The target is a nitroreductase family deazaflavin-dependent oxidoreductase from Myxococcia.

Target sequence: MAPDIVKIKPKPEGLDKPYVGKIIKAMSKVNVAVYRWSGGLLGSKWRVGSAFPWGIPVLLLTAVGRKSGQPRTTPLVFIEDGGNVIVVGSQGGLPKDPLWYKNLVATPECEVQIKRRKMKMRARTATAEEREVLWPKLVAHYPDFASYATWTDRVIPVVILEPSS

Starting nanobody binder, numbered sequentially rather than by an antibody scheme: DVQLQASGGGSVQAGGSLRLSCVASQNIRRMVLLGWYRQVPGSQRERVALIYEATTAYAGSVEGRFTISRDNAKNSIYLQMNNLKPEDSAVYYCRAAGDNDYWGQGTQVTVSS

Every structure and outcome here comes from a computer prediction, not from an experiment.

Step 1. Does the R95M + A97Y variant represent an improvement in binding? In the binder's CDR3 loop, Arg95 makes a salt bridge with target Asp153 and a hydrogen bond to its backbone, while Ala97 grazes target Val155.

Prediction: No, a large regression, and the starting design remains the current lead. The variant has no reliably modelled binding position. Losing the charge pair or crowding in a tyrosine could each be responsible.

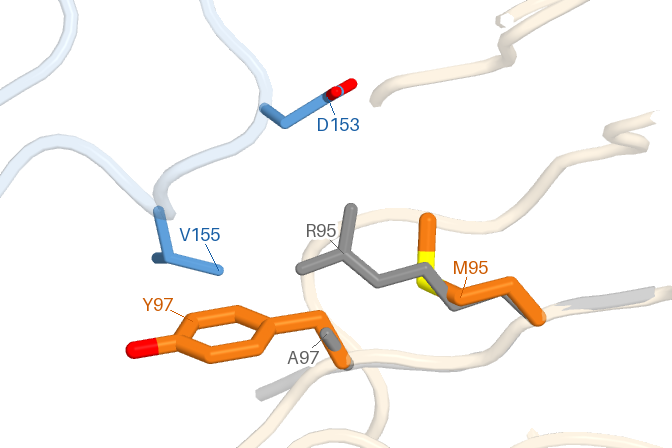
R95M + A97Y overlaid on the earlier pose near target Asp153 and Val155, with old side chains gray, new ones orange and target residues blue. Dashes in these pictures mark polar contacts in a single prediction; the text follows the consensus of the predictions, so the two can differ.

Step 2. Does Y52V + T55V damage binding? In the binder's CDR2, Tyr52 lies against target Arg131, Trp135 and Ala149, hydrogen bonding to Arg131 and the Ile156 backbone. Binder Thr55 touches target Ile8.

Prediction: It doesn't; modelled binding improves, and this becomes the current lead. Val52 keeps only target Ala149, while Val55 touches target Ile8 and Thr150. Binder Arg95 loses its salt bridge. Compact nonpolar side chains may suit this patch well enough to outweigh the lost bonds, though neither swap is tested alone.

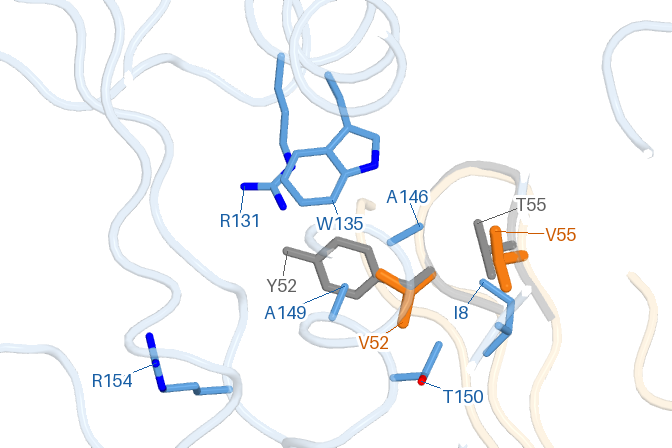
Y52V + T55V beside target Ile8, Arg131, Trp135, Ala149 and Thr150.

Step 3. Is this binder improved by L50Y + E53F? Its Leu50 rests on target Thr150, and its Glu53 pairs with target Arg131 and leans on Trp135.

Prediction: It appears not; computed binding worsens sharply, and no convincing complex emerges. Two aromatic rings may be too bulky here, and one also replaces a salt-bridging residue.

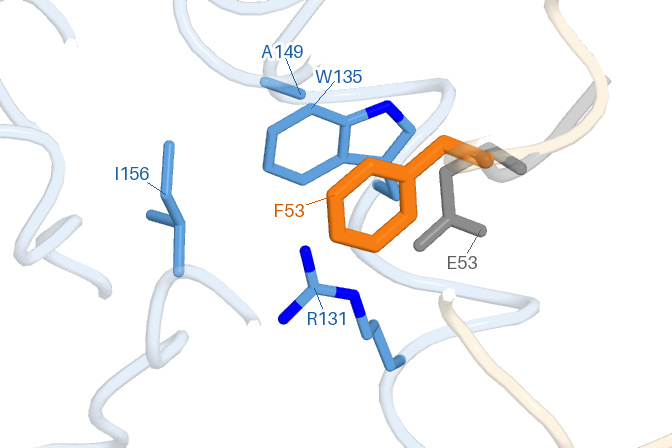
E53F overlaid on the earlier pose near target Arg131, Trp135, Ala149 and Ile156.

Step 4. Is there any binding benefit from G98F? Gly98, in the binder's CDR3, only brushes target Val155.

Prediction: Yes, a predicted benefit, and the swap joins the current lead. Phe98 spreads across target Thr127, Ala128, Arg131 and Val155, and binder Leu33 now meets Val155 too. The ring probably covers a surface at the start of a target helix that glycine, with no side chain, leaves bare.

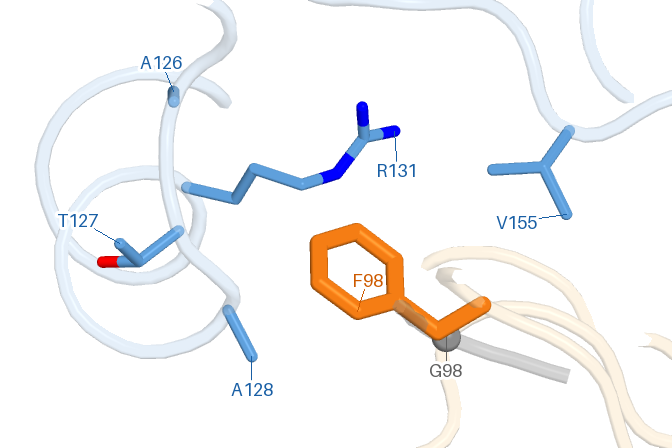
G98F beside target Thr127, Ala128, Arg131 and Val155.

Step 5. Does V52L + V55I + R95Y make this binder stickier? Its Val52 now touches target Ala149 and Thr150, its Val55 touches target Ile8, and its Arg95 hydrogen bonds to the target's Asp153 backbone.

Prediction: No, it is expected to be far less sticky. With the binder's placement uncertain, new contacts cannot be read. Enlarging the valines might crowd CDR2, or tyrosine might be a poor substitute for the long, charged arginine.

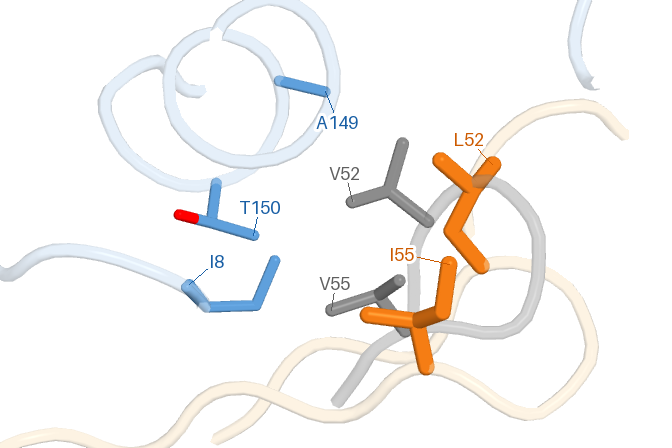
V52L + V55I overlaid on the earlier pose near target Ile8, Ala149 and Thr150.

Step 6. Would you keep the V32A + L33N + E53G variant or drop it? In the binder's CDR1, Val32 touches target Arg131 and Val155, and Leu33 shares that Val155 contact. Binder Glu53 forms a salt bridge with target Arg131 and rests against Trp135.

Prediction: Keep it; predicted binding improves, and all three swaps enter the current lead. Ala32 and Asn33 preserve their predecessors' contacts, while Gly53 gives up the salt bridge and hardly reaches target Trp135. Binder Arg29 gains packing against target Glu132 and binder Val55 against target Val6, although binder Val52 leaves target Thr150. Trimming side chains may let the loops settle more comfortably, but the credit belongs to the set.

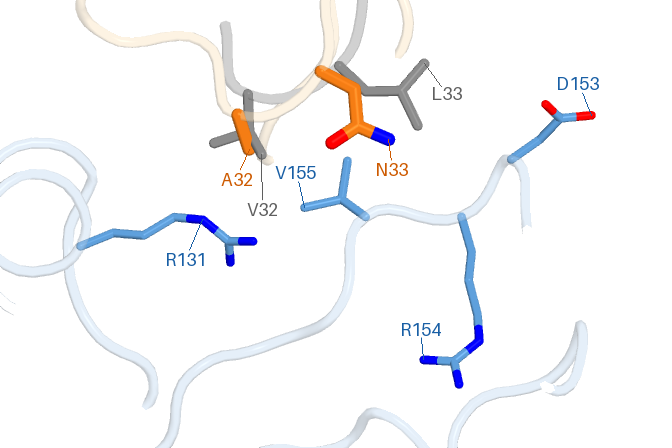
V32A + L33N beside target Arg131, Asp153, Arg154 and Val155.

Step 7. Does the F98G variant represent an improvement in binding? Binder Phe98 currently covers target Thr127, Ala128 and Arg131.

Prediction: No, a computed regression. Gly98 only skims target Val155, and binder Arg30 loses its salt bridge to target Glu129. This reversal of step 4 suggests that the ring's packing still matters in the altered binder.

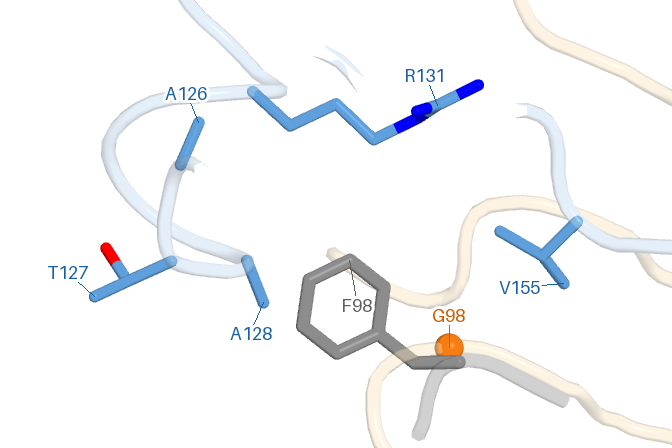
F98G beside target Thr127, Ala128, Arg131 and Val155.

Step 8. Does R29N + R30G + L50R damage binding? The binder's Arg29 and Arg30 form salt bridges with target Glu132 and Glu129, respectively, with Arg30 also touching target Ala128. Binder Leu50 sits against target Thr150.

Prediction: It does; modelled binding suffers badly. Asn29 and Gly30 scarcely reach the target helix. Arg50 touches target Thr150, pairs with Asp153 and hydrogen bonds to the Thr150 and Thr152 backbones, but binder Arg47 loses those same backbone bonds. Binder Asn33 trades target Val155 for a bond to the Asp153 backbone. The new arginine seems largely to displace a neighbor, which may not repay two lost salt bridges.

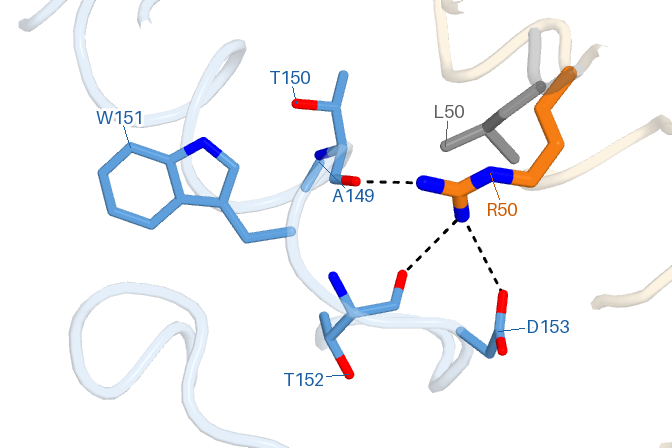
L50R beside target Thr150, Thr152 and Asp153.

Step 9. Is this binder improved by F98R? The swap replaces the ring lying over target Thr127, Ala128 and Arg131.

Prediction: It appears not; predicted binding worsens. Arg98 retains only target Ala128, although binder Arg30 gains packing against target Glu129. A flexible, charged chain probably covers this patch less well than a flat ring, particularly near the target's positive Arg131.

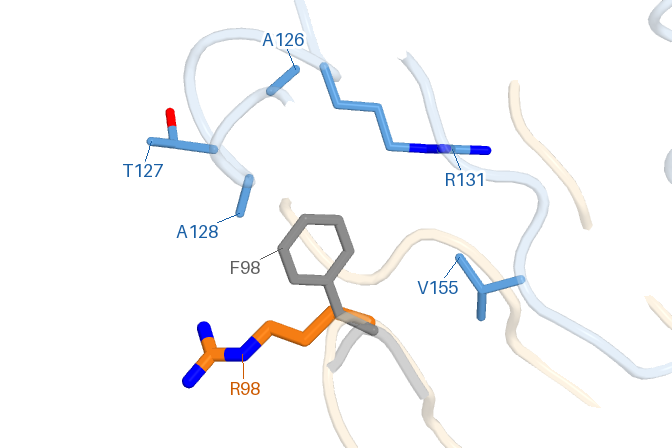
F98R beside target Thr127, Ala128, Arg131 and Val155.

Step 10. Is there any binding benefit from R30V + R95T? Binder Arg30 touches target Ala128 and pairs with Glu129, while binder Arg95 bonds to the target's Asp153 backbone.

Prediction: None. The pair is a major predicted liability and yields no trustworthy bound arrangement. Short, neutral side chains presumably lack the reach and charge of the two arginines.

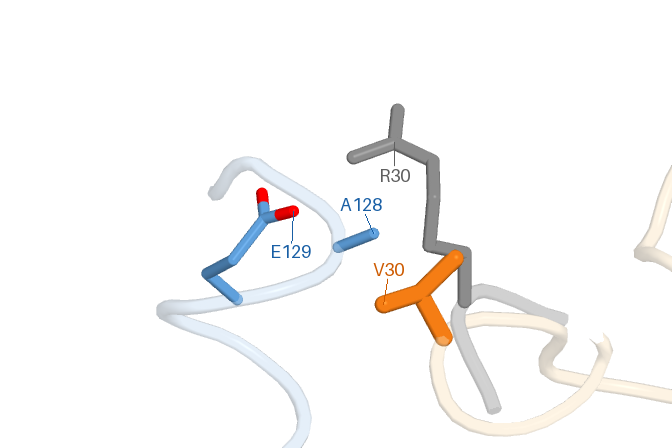
R30V overlaid on the earlier pose near target Ala128 and Glu129.

Step 11. Does A57G + A97R make this binder stickier? Its Ala57 rests on target Thr150, and its Ala97 makes only glancing contact with target Val155.

Prediction: No, it is computed to be much less sticky. Gly57 nearly loses target Thr150, and binder Val55 leaves target Val6. Arg97 lies against target Val155 and bonds to the Asp153 backbone, while binder Arg95 exchanges its own bond there for a salt bridge. Lost CDR2 packing may contribute, but the contacts do not explain so large a drop.

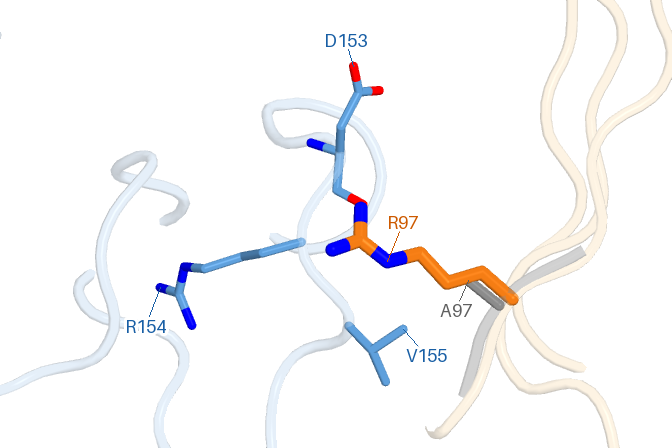
A97R beside target Asp153, Arg154 and Val155.

Step 12. Would you keep the R30E + N33K variant or drop it? Binder Arg30 meets target Ala128 and pairs with Glu129, and binder Asn33 touches target Val155.

Prediction: Drop it; modelled binding suffers. Glu30 keeps target Ala128 but brings a negative charge close to Glu129 and Glu132. Lys33 bonds to the backbones of target Ala149, Thr152 and Arg154 and lies along Asp153 to Val155. Meanwhile, binder Arg47 loses its bond to target Thr152, and binder Val55 leaves target Val6. Repulsion at the acidic helix plausibly outweighs whatever the lysine adds.

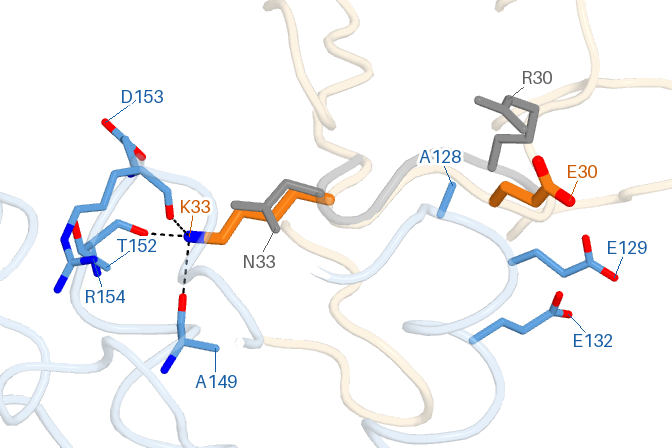
R30E + N33K beside target Glu129, Glu132, Ala149, Thr152 and Arg154.

Step 13. Does the R30T + V52F + G53R variant represent an improvement in binding? Binder Arg30 engages target Ala128 and Glu129, binder Val52 touches target Ala149, and binder Gly53 just reaches target Trp135.

Prediction: No, a steep regression in predicted binding, with no dependable model of the complex. The swaps remove a charge pair and add considerable bulk to CDR2, and either could upset the fit.

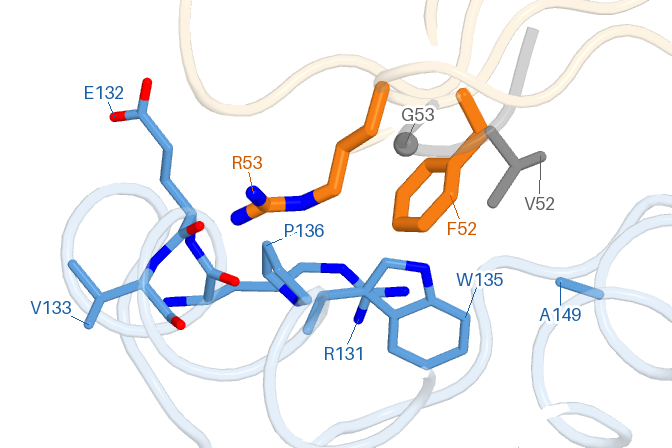
V52F + G53R overlaid on the earlier pose near target Arg131, Glu132, Trp135 and Ala149.

Step 14. Does L50T damage binding? The binder's Leu50 lies against target Thr150.

Prediction: It does; computed binding suffers. Thr50 makes no consistent contact with the target. Binder Arg47 loses its bond to the target's Thr152 backbone, though binder Arg95 gains packing against target Asp153. Threonine is probably too short to supply leucine's nonpolar contact.

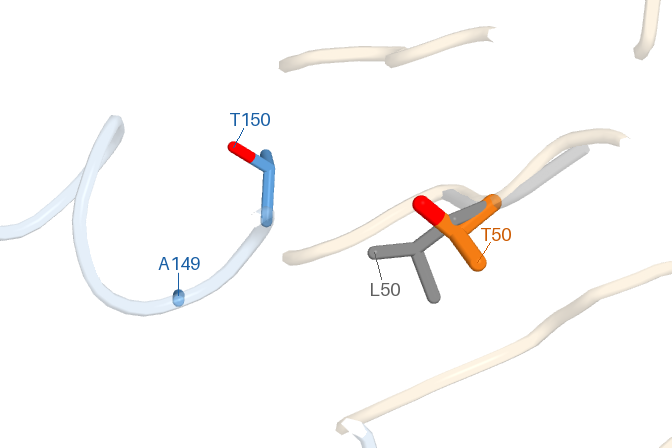
L50T beside target Ala149 and Thr150.

Step 15. Is this binder improved by G53K + V55F + F98V? Its Gly53 grazes target Trp135, its Val55 meets target Val6 and Ile8, and its Phe98 covers target Thr127, Ala128 and Arg131.

Prediction: It appears not; expected binding worsens greatly, and the binder cannot be placed with confidence. The swaps may add bulk where CDR2 has little room while removing it where CDR3 uses it.

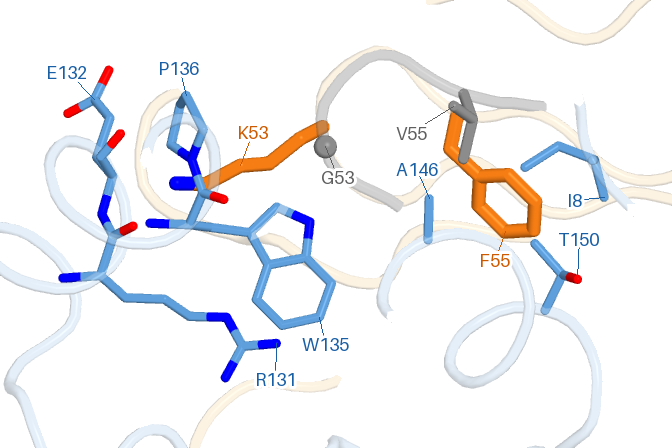
G53K + V55F overlaid on the earlier pose near target Ile8, Arg131, Trp135 and Thr150.

Step 16. Is there any binding benefit from R30K + N33I + R95N? Binder Arg30 contacts target Ala128 and Glu129, binder Asn33 touches target Val155, and binder Arg95 bonds to the target's Asp153 backbone.

Prediction: None. The set is a severe predicted liability, leaving the bound geometry unresolved. Lysine preserves the charge at position 30, so suspicion falls more on shortening Arg95 or introducing Ile33, but the effects cannot be separated.

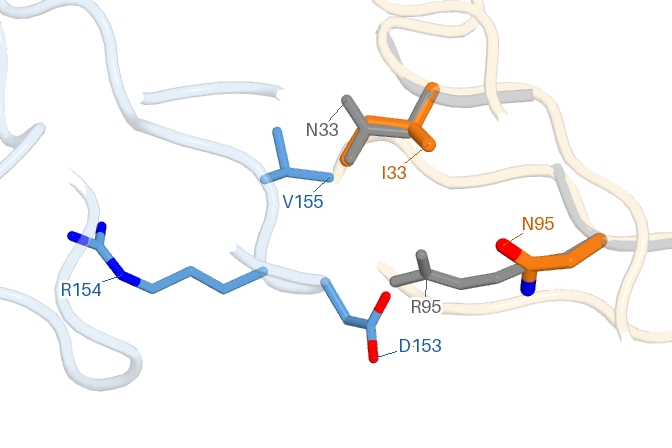
N33I + R95N overlaid on the earlier pose near target Asp153, Arg154 and Val155.

Step 17. Does V52Y + F98D make this binder stickier? Its Val52 touches target Ala149, and its Phe98 lies across target Thr127, Ala128 and Arg131.

Prediction: No, it is modelled as far less sticky. Tyr52 meets target Trp135 and Ala149 and regains its bond to the Ile156 backbone, but Asp98 only brushes target Arg131 and Val155. Binder Asn33 gains a bond to the target's Asp153 backbone, and binder Val55 loses target Val6. Steps 7 and 9 make the missing phenylalanine a likely cause, and the tyrosine may add to the cost.

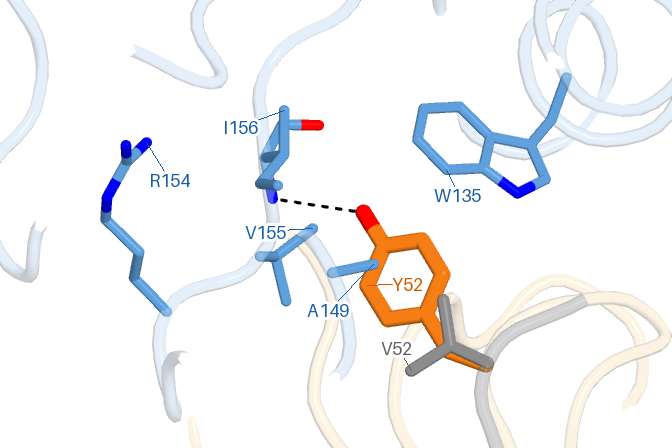
V52Y beside target Trp135, Ala149 and Ile156.

Step 18. Would you keep the N33V + G53S + F98D variant or drop it? Binder Asn33 rests on target Val155, binder Gly53 skims target Trp135, and binder Phe98 contacts target Thr127, Ala128 and Arg131.

Prediction: Drop it; predicted binding suffers heavily, and no credible docking emerges. Replacing the ring with a small acid is again a plausible cause, although the other swaps may contribute.

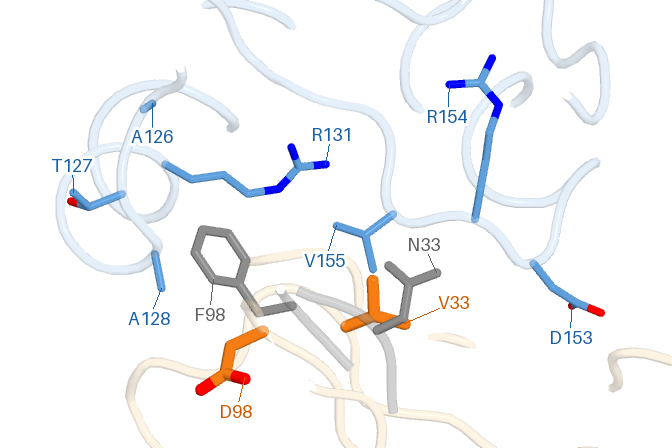
N33V + F98D with target Thr127, Ala128, Arg131, Asp153 and Val155.

The best design overall is the lead from step 6, which is predicted to bind far better than the start and has a confidently modelled interface. It carries V32A + L33N + Y52V + E53G + T55V + G98F.

Final sequence: DVQLQASGGGSVQAGGSLRLSCVASQNIRRMANLGWYRQVPGSQRERVALIVGAVTAYAGSVEGRFTISRDNAKNSIYLQMNNLKPEDSAVYYCRAAFDNDYWGQGTQVTVSS

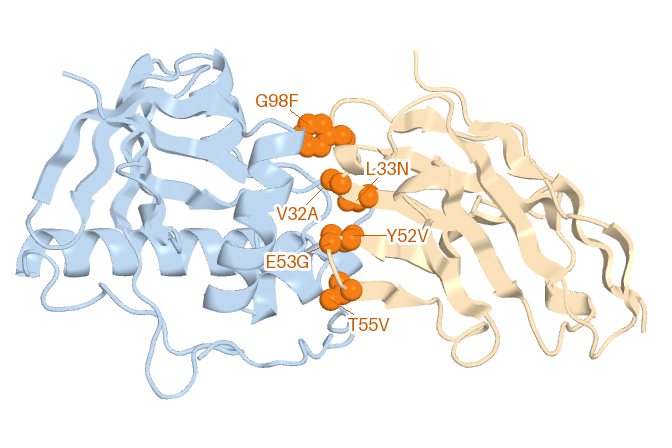
The whole final complex, with the target pale blue, the binder pale orange and side chains that differ from the start shown as orange spheres.

Against this target, the predictions favor positive charges facing two acidic sites. At one, binder Arg29 and Arg30 pair with target Glu132 and Glu129. At the other, target Asp153 is held by the binder's Arg95 and its framework residues Tyr37 and Arg47, with Arg47 also bonding to the target's Thr150 and Thr152 backbones. Every variant replacing Arg29, Arg30 or Arg95 fares worse, though always alongside other swaps, and the two framework residues are never varied.

Single swaps give the clearest evidence on packing. They favor phenylalanine over glycine or arginine at binder position 98, facing target Thr127, Ala128 and Arg131, and leucine over threonine at position 50, facing target Thr150. Combined swaps suggest keeping other binder positions compact: Ala32 and Asn33 by target Val155, Val52 by Ala149, Gly53 by Trp135, Val55 by Val6 and Ile8, and Ala57 by Thr150.

The predictions argue against extra bulk in CDR2, an acid facing the target's acidic helix, and more long, positive side chains around target Asp153, where new hydrogen bonds tend to come at the expense of existing ones.